Side-chain changes in an antibody Fv against orotate phosphoribosyltransferase

The target was orotate phosphoribosyltransferase from Flavobacteriales: MNLSRTTDVIKFKASTVYNYLNNPINYESILADEISEFSMIDAKSFAIKIGSLPKISLEHKSNALERSTSLKSKNEKLSFVFNFIVSEIDESSCNIEINFKGEFSSMMQMMIKPPMNKFLDAISKKVISIDFSK

The starting Fv, with its heavy (H:) and light (L:) chains each numbered sequentially: VH: QVQLVQSGAEVKKPGASVKVSCKASGYTFTKYVINWVRQAPGQGLEWIGWIFPYSGDTKYNEKFKGRVTMTRDTSISTAYMELSRLRSDDTAVYYCATLVNLATYLMDYWGQGTLVTVSS VL: DIQMTQSPSSLSASVGDRVTITCKASQNIKVALAWFQQKPGKAPKALIYSADTLQSGVPSRFSGSGSGTDFTLTISSLQPEDFATYYCQQNYGDQITFGQGTKLEIK

The predicted pose of the binder on its target:
């Protein structure tokens, strides 16, 4: 299962946006309206609660050459990953491609897809309102 | 409380069709699939298929493809399973089952079962 | 389709015994396995999901283990109410399949 959104123009330099995404605690702000709980587990991992899903532990990773970050499920029984890819538009602007990839049975995909589409829509809109200079 | 209530027992002749209903309550009907499972007398459990009430999309066990149709009416939170061209080996108890926790992948709630008897 | 083979097909045991039921998948299903208990005239009841995780309200004498193709349900100290038929179920593939069942009779 693969879902994707590309944000509208973000009026911040691509490197500034990437640096913000490269700090795991900043995902609290990115996800704020869509989660009921956020807590750091360690320097690169945090836990969240989305709607009726059980609490999810995510491991943050980054690739500076690609200006991308990922949040991977630490639960091998519920395998998925979010990718955030920063693409430069010009010297002072960029956008973010937000990808969700998960390995699910067809039954589970049917039940996950509608709420996940709403979630991706919400965070792609939220992200363009963030003050990345903080 | 999550509850699935099925229609009553039916007696059919070979070649007929049967439509079993499953009325759901105590949860959001459209968020979770309804599975249909049957059990012939003295036999094991056999999965027939599922329906996702949000979209109406279905998945059928290949054994039943062409003879089974699953539908729903979201206005009354009810799922239906229709089996056509009945034969004597379709005699079974038919169950509907759902889950209300996506992390479990578990048929956690079952209807009471509907006995369908196919005899000449 | 992924076939699930249970063994034994039936067994008898005494109250207090340790009982082990096995389930083998025809291909790797990772941990996508559930265990169900069914008493005569009743719908199945979920015991274990994701191979090893106990469903809420199920007594702790029940446990599950395994991954890949080989899975085990264990009852550590058999009780009279544990008389039932037990089924494994895979939910890894697009076709859900059950094991053929294990009938547990208590002496």
């Amino acid at each position: 299962m693969n879902l994707s959104r590309t944000t509208d123009v973000i009026k911040f330099k691509a490197s500034t946006v990437y640096n913000y995404l490269n700090n795991p605690i900043n995902y609290e702000s990115i996800l704020a309206d869509e989660i009921s709980e956020f807590s750091m587990i360690d320097a690169k991992s945090f836990a969240i609660k989305i709607g009726s899903l059980p609490k999810i532990s995510l491991e943050h990773k980054s690739n500076a050459l690609e200006r991308s970050t990922s949040l991977k499920s630490k639960n091998e029984k519920l395998s998925f990953v979010f990718n955030f890819i920063v693409s430069e538009i010009d010297e002072s602007s960029c956008n973010i491609e937000i990808n969700f990839k998960g390995e699910f049975s067809s039954m589970m995909q049917m039940m996950i897809k509608p709420p996940m589409n709403k979630f991706l829509d919400a965070i792609s809109k939220k992200v363009i309102s963030i003050d990345f200079s903080k | 409380q999550v509850q699935l209530v099925q229609s009553g027992a039916e007696v059919k002749k070979p070649g007929a069709s049967v439509k079993v209903s499953c009325k759901a309550s105590g949860y959001t009907f459209t968020k979770y699939v309804i599975n249909w499972v049957r059990q012939a007398p003295g036999q094991g459990l056999e999965w027939i298929g599922w329906i996702f009430p949000y979209s109406g999309d279905t998945k059928y066990n290949e054994k039943f493809k062409g003879r089974v149709t699953m539908t729903r009416d979201t206005s009354i939170s009810t799922a239906y399973m229709e089996l056509s061209r009945l034969r004597s080996d379709d005699t079974a108890v038919y169950y509907c089952a759902t889950l209300v926790n996506l992390a479990t992948y578990l048929m956690d709630y079952w209807g009471q079962g509907t006995l369908v008897t196919v005899s000449s | 389709d992924i076939q699930m083979t249970q063994s034994p097909s039936s067994l008898s045991a005494s109250v207090g015994d340790r009982v082990t039921i096995t389930c083998k998948a025809s291909q790797n299903i990772k941990v996508a396995l559930a265990w169900f208990q069914q008493k005569p005239g009743k719908a199945p009841k979920a015991l274990i999901y994701s191979a090893d995780t106990l469903q809420s309200g199920v007594p702790s004498r029940f446990s599950g283990s395994g991954s890949g193709t080989d899975f085990t349900l264990t009852i550590s100290s058999l009780q009279p109410e544990d008389f039932a038929t037990y089924y494994c179920q895979q939910n890894y593939g697009d076709q859900i399949t059950f094991g053929q069942g294990t009938k547990l009779e208590i002496k």

All structures and binding effects here were computed rather than measured, and may be mistaken.

The first step changed H:Tyr105→Phe in CDR-H3, and the modelled interface improved. Tyrosine had rested against target Met108, whereas phenylalanine also reached target Met111 and Ile112, although H:Leu102 lost its contact with Met108. Removing the hydroxyl probably let the ring settle into this nonpolar helical surface. The variant became the template, the best design so far and the basis for further changes.

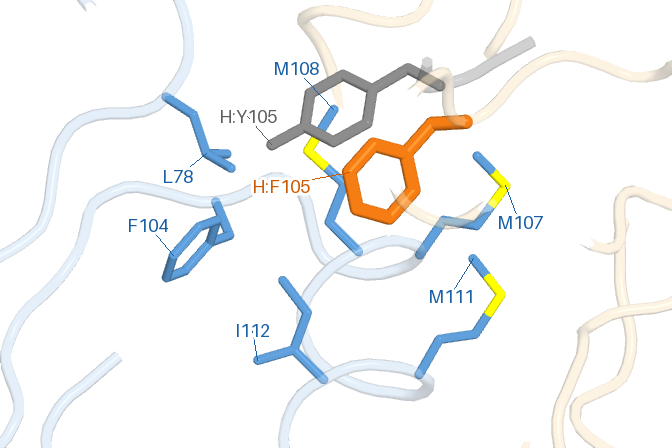
H:Tyr105→Phe, with the old side chain in gray, the new one in orange, and target residues including Met108, Met111 and Ile112 in blue. Here and below, any dashes link polar atoms that lie close in one sampled model; the discussion ignores those that don't recur across predictions.

With H:Lys31→Val in CDR-H1, predicted binding was essentially unchanged. Either side chain only grazed target Ser52 and Met111, so valine apparently had little surface to bury. Elsewhere, L:Asp94 lost its hydrogen bond to the backbone of target Ser106. The template was kept.

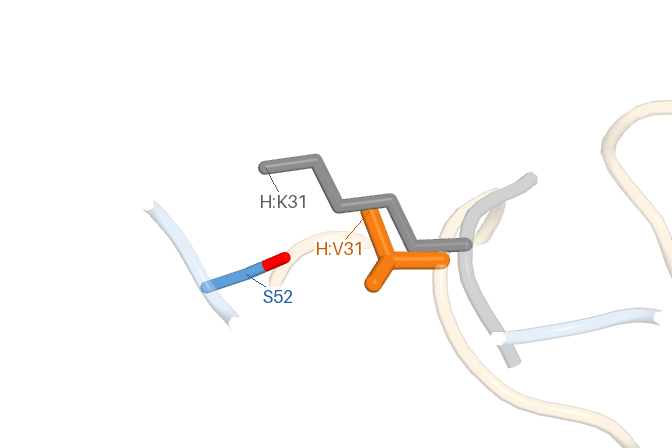
H:Lys31→Val beside target Ser52.

Next came H:Phe52→Lys in CDR-H2, which ranked far worse. The ring had lain against target Met110, Met111 and Pro114, and the lysine variant could not be placed reliably on the target. A flexible, charged side chain was presumably a poor substitute on so hydrophobic a patch. Phenylalanine stayed.

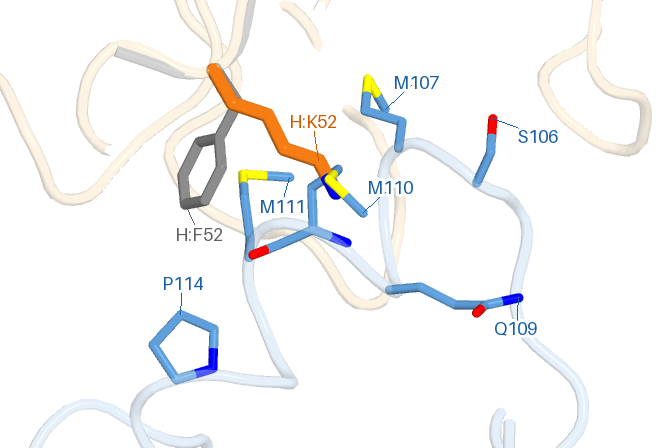
H:Phe52→Lys laid onto the template's pose, near target Met110, Met111 and Pro114.

After H:Val33→Leu in CDR-H1, predicted affinity decreased sharply. Leucine touched target Met107 and Met111 just as valine had, and L:Asn91 gained contact with Met107. However, target Ser106 lost its contact with H:Trp50 and its backbone hydrogen bond with L:Asp94. The longer side chain may have disturbed the neighbouring fit, and it was discarded.

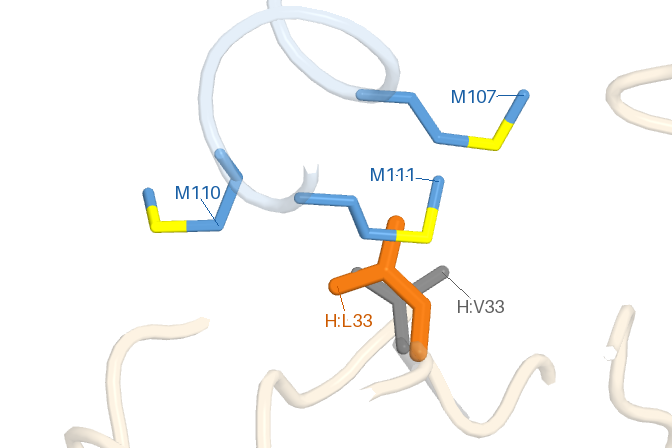
H:Val33→Leu with target Met107, Met110 and Met111.

Pairing H:Val33→Ala with H:Leu99→Tyr in CDR-H3 gave a design that underperformed in silico. Alanine still met target Met107 and Met111, tyrosine added Met107 to leucine's contact with Met111, and L:Asp94 settled against target Ser106. These contacts did not explain the decline, and neither change could be blamed separately. Both were dropped.

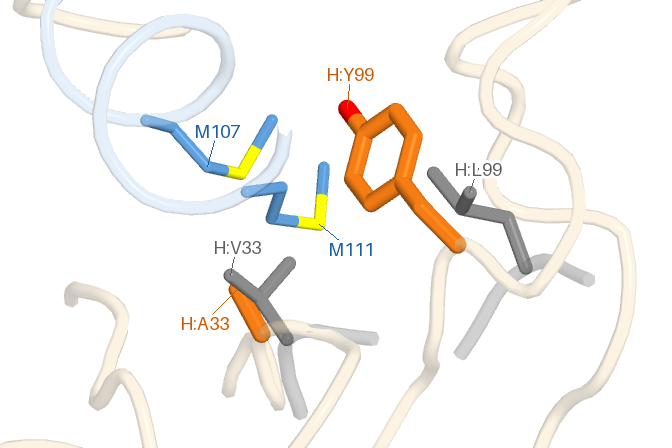
H:Val33→Ala and H:Leu99→Tyr beside target Met107 and Met111.

The following step combined H:Asp57→Ile in CDR-H2 with L:Asp94→Leu in CDR-L3, and predicted binding was much weaker. In the template, H:Asp57 lay against target Met110, while L:Asp94 hydrogen-bonded to the side chain and backbone of target Ser106. The variant had no dependable binding orientation from which to read new contacts, and it was set aside.

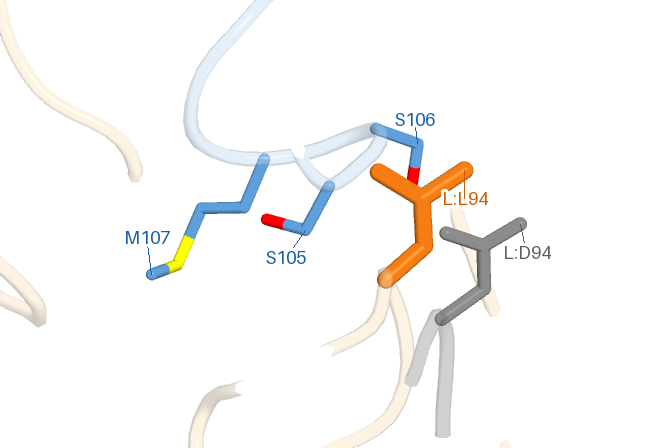
L:Asp94→Leu laid onto the template's pose, near target Ser105, Ser106 and Met107.

Tried alone, L:Asp94→Leu ranked worse than the template. Leucine, whose side chain cannot accept hydrogen bonds, merely brushed target Ser106, and H:Trp50 lost contact with that serine too. A new backbone hydrogen bond between L:Asn91 and target Ser105 apparently did not compensate. The decline was smaller than for the pair, suggesting that H:Asp57→Ile had added to the damage. Both aspartates remained.

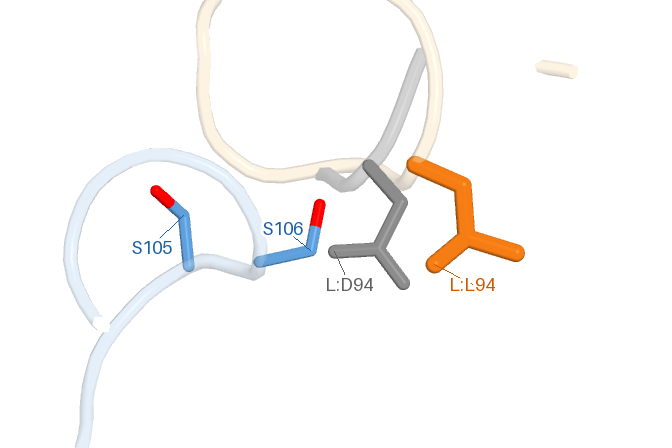
L:Asp94→Leu beside target Ser105 and Ser106.

H:Lys59→Tyr in CDR-H2 left predicted affinity about level. Lysine had only skimmed target Ser106 and tyrosine made no lasting contact, so this position seemed peripheral. The change was not adopted.

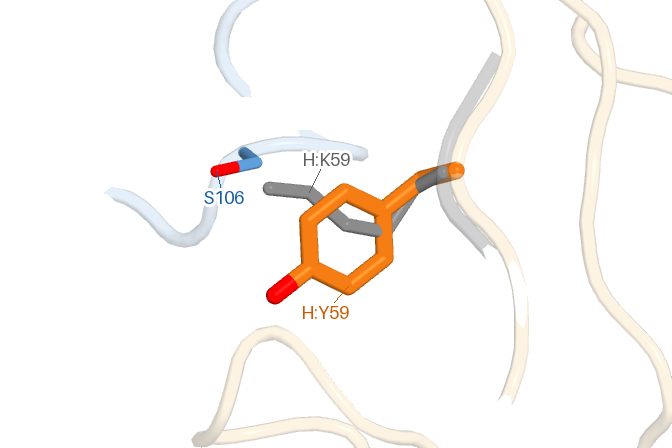
H:Lys59→Tyr near target Ser106.

Together, L:Thr53→Asp in CDR-L2 and L:Asn91→Leu in CDR-L3 outperformed the template in silico. Threonine's hydrogen bond to target Lys77 became a salt bridge, while L:Ser50 shifted from packing against that lysine toward backbone hydrogen bonding. L:Leu91 lightly touched target Ser105 and Met107, where asparagine had grazed Ser105 and Met108. More negative charge beside Lys77 was a plausible cause, but neither change was tested alone. Both entered the template.

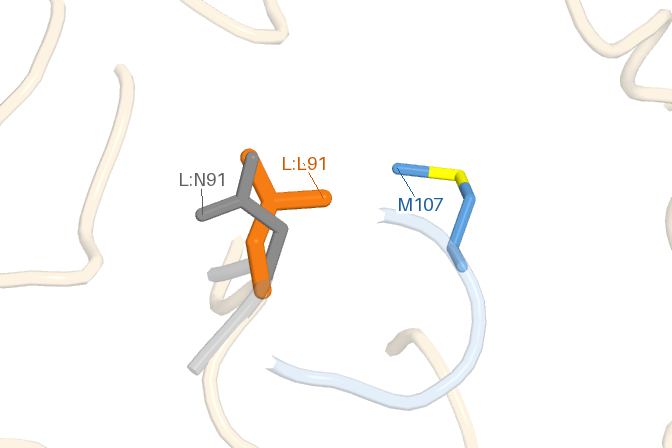
L:Asn91→Leu beside target Met107.

A design carrying H:Tyr32→Arg in CDR-H1 and H:Ser55→Arg in CDR-H2 ranked about the same. H:Arg32 preserved tyrosine's contact with target Met111, perhaps through its aliphatic stem. H:Arg55 found no stable partner, where serine had made glancing contact with target Met110. Neither was carried forward.

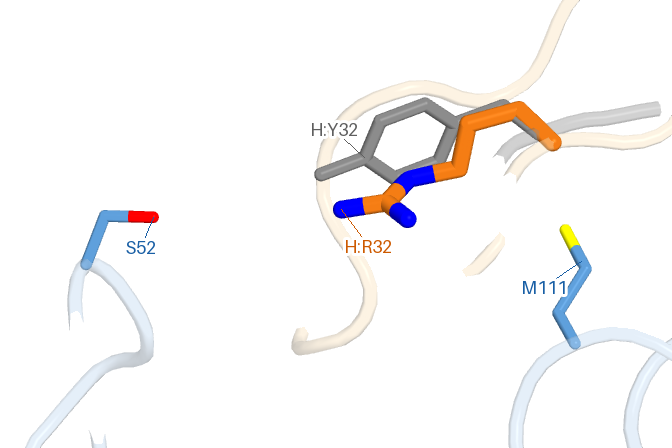
H:Tyr32→Arg with target Ser52 and Met111.

When H:Lys31→Asp in CDR-H1 was combined with H:Asn101→Thr in CDR-H3, predicted affinity increased. Aspartate only brushed target Met111, where lysine had also brushed Ser52, and neither residue at H:101 engaged the target consistently. Direct contacts therefore did not explain the gain. Longer-range electrostatics or a change in loop shape were possibilities, with credit belonging to the pair. This became the new template.

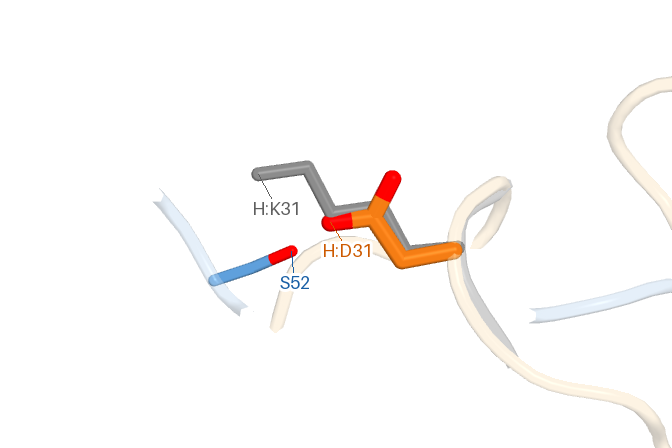
H:Lys31→Asp near target Ser52.

Predicted binding held steady after H:Ala103→Glu in CDR-H3. Glutamate leaned on target Pro54 as alanine had, and H:Leu102 also came into contact with that proline. There seemed to be room for a longer side chain, but its charge gained no partner. The template retained alanine.

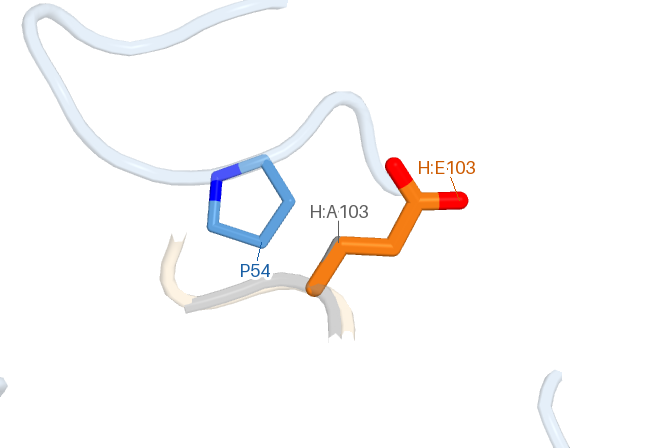
H:Ala103→Glu beside target Pro54.

L:Val31→Tyr in CDR-L1 performed on a par with the template in silico. Valine and tyrosine each lay against target Lys77, and the larger ring added no further contact. Valine was kept.

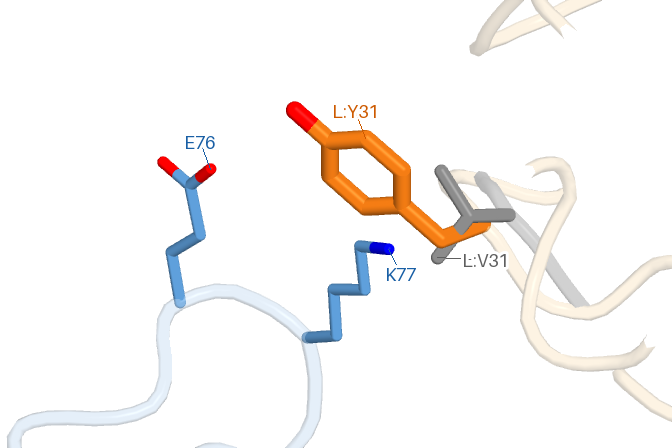
L:Val31→Tyr with target Glu76 and Lys77.

With L:Ser50→Trp in CDR-L2, the modelled interface deteriorated severely. Tryptophan preserved serine's packing and backbone hydrogen bond with target Lys77 and reached Leu78 and Met108, while CDR-L3 gained contacts with target Ser105 and Met107. But the Fv shifted, separating H:Tyr32 from target Met111, H:Val33 from Met107 and H:Phe52 from Met110. The bulky ring seemed to gain local contacts at the expense of the heavy chain's fit, and serine stayed.

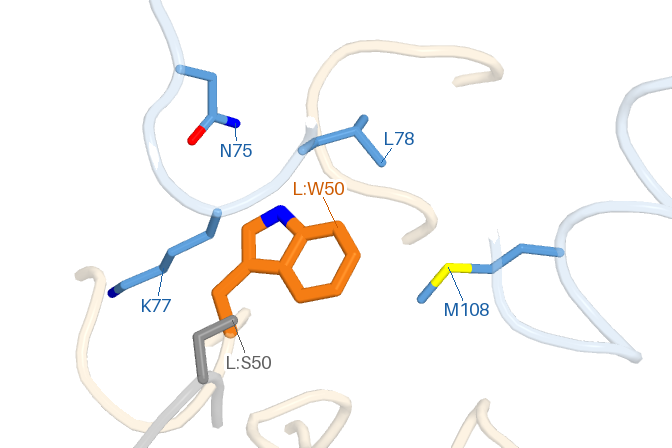
L:Ser50→Trp among target Asn75, Lys77, Leu78 and Met108.

H:Ala103→Gly in CDR-H3 made predicted binding far weaker. Alanine's contact with target Pro54 gave way to faint contacts with Asn75 and Leu78, and the Fv moved. L:Ile96 reached target Met107, but H:Leu102 left Met111 and L:Asp94 lost its bond to the Ser106 backbone. Since glutamate had been tolerated, the position probably needed a side chain, either to meet the proline or to restrain the loop. The change was rejected.

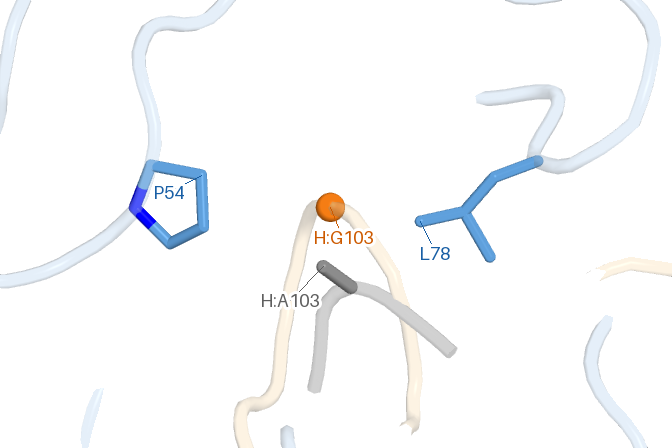
H:Ala103→Gly with target Pro54 and Leu78.

The best design carried H:Lys31→Asp, H:Asn101→Thr, H:Tyr105→Phe, L:Thr53→Asp and L:Asn91→Leu. It ranked far better than the starting Fv, and its interface was predicted with moderate confidence.

Its sequence was: VH: QVQLVQSGAEVKKPGASVKVSCKASGYTFTDYVINWVRQAPGQGLEWIGWIFPYSGDTKYNEKFKGRVTMTRDTSISTAYMELSRLRSDDTAVYYCATLVTLATFLMDYWGQGTLVTVSS VL: DIQMTQSPSSLSASVGDRVTITCKASQNIKVALAWFQQKPGKAPKALIYSADDLQSGVPSRFSGSGSGTDFTLTISSLQPEDFATYYCQQLYGDQITFGQGTKLEIK

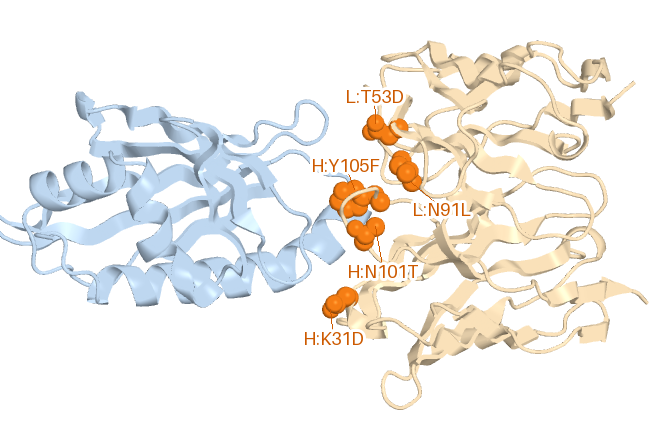
The whole final complex, with the target in pale blue, the Fv in pale orange and the side chains that differ from the start as orange spheres.

Overall, the predictions favored a close, nonpolar fit over the target's methionine-rich helical stretch from Met107 to Pro114. That meant phenylalanine at H:52 and H:105 and valine at H:33, supported by H:Trp50, H:Tyr54, H:Leu99 and H:Leu102, with H:Ala103 against target Pro54. Around this core they favored matched polar partners: L:Asp94 for target Ser106, and L:Asp52 and L:Asp53 for target Lys77, although L:Asp53 was only tested within a pair. L:Lys30, never varied, formed a salt bridge with target Glu103.

The predictions disfavored lysine at H:52, leucine at H:33 or L:94, glycine at H:103 and a bulky ring in place of the small L:Ser50. Larger side chains at H:59 and L:31 offered no advantage, and extra local contacts were no reason to accept a change that displaced the heavy chain from the target's methionines.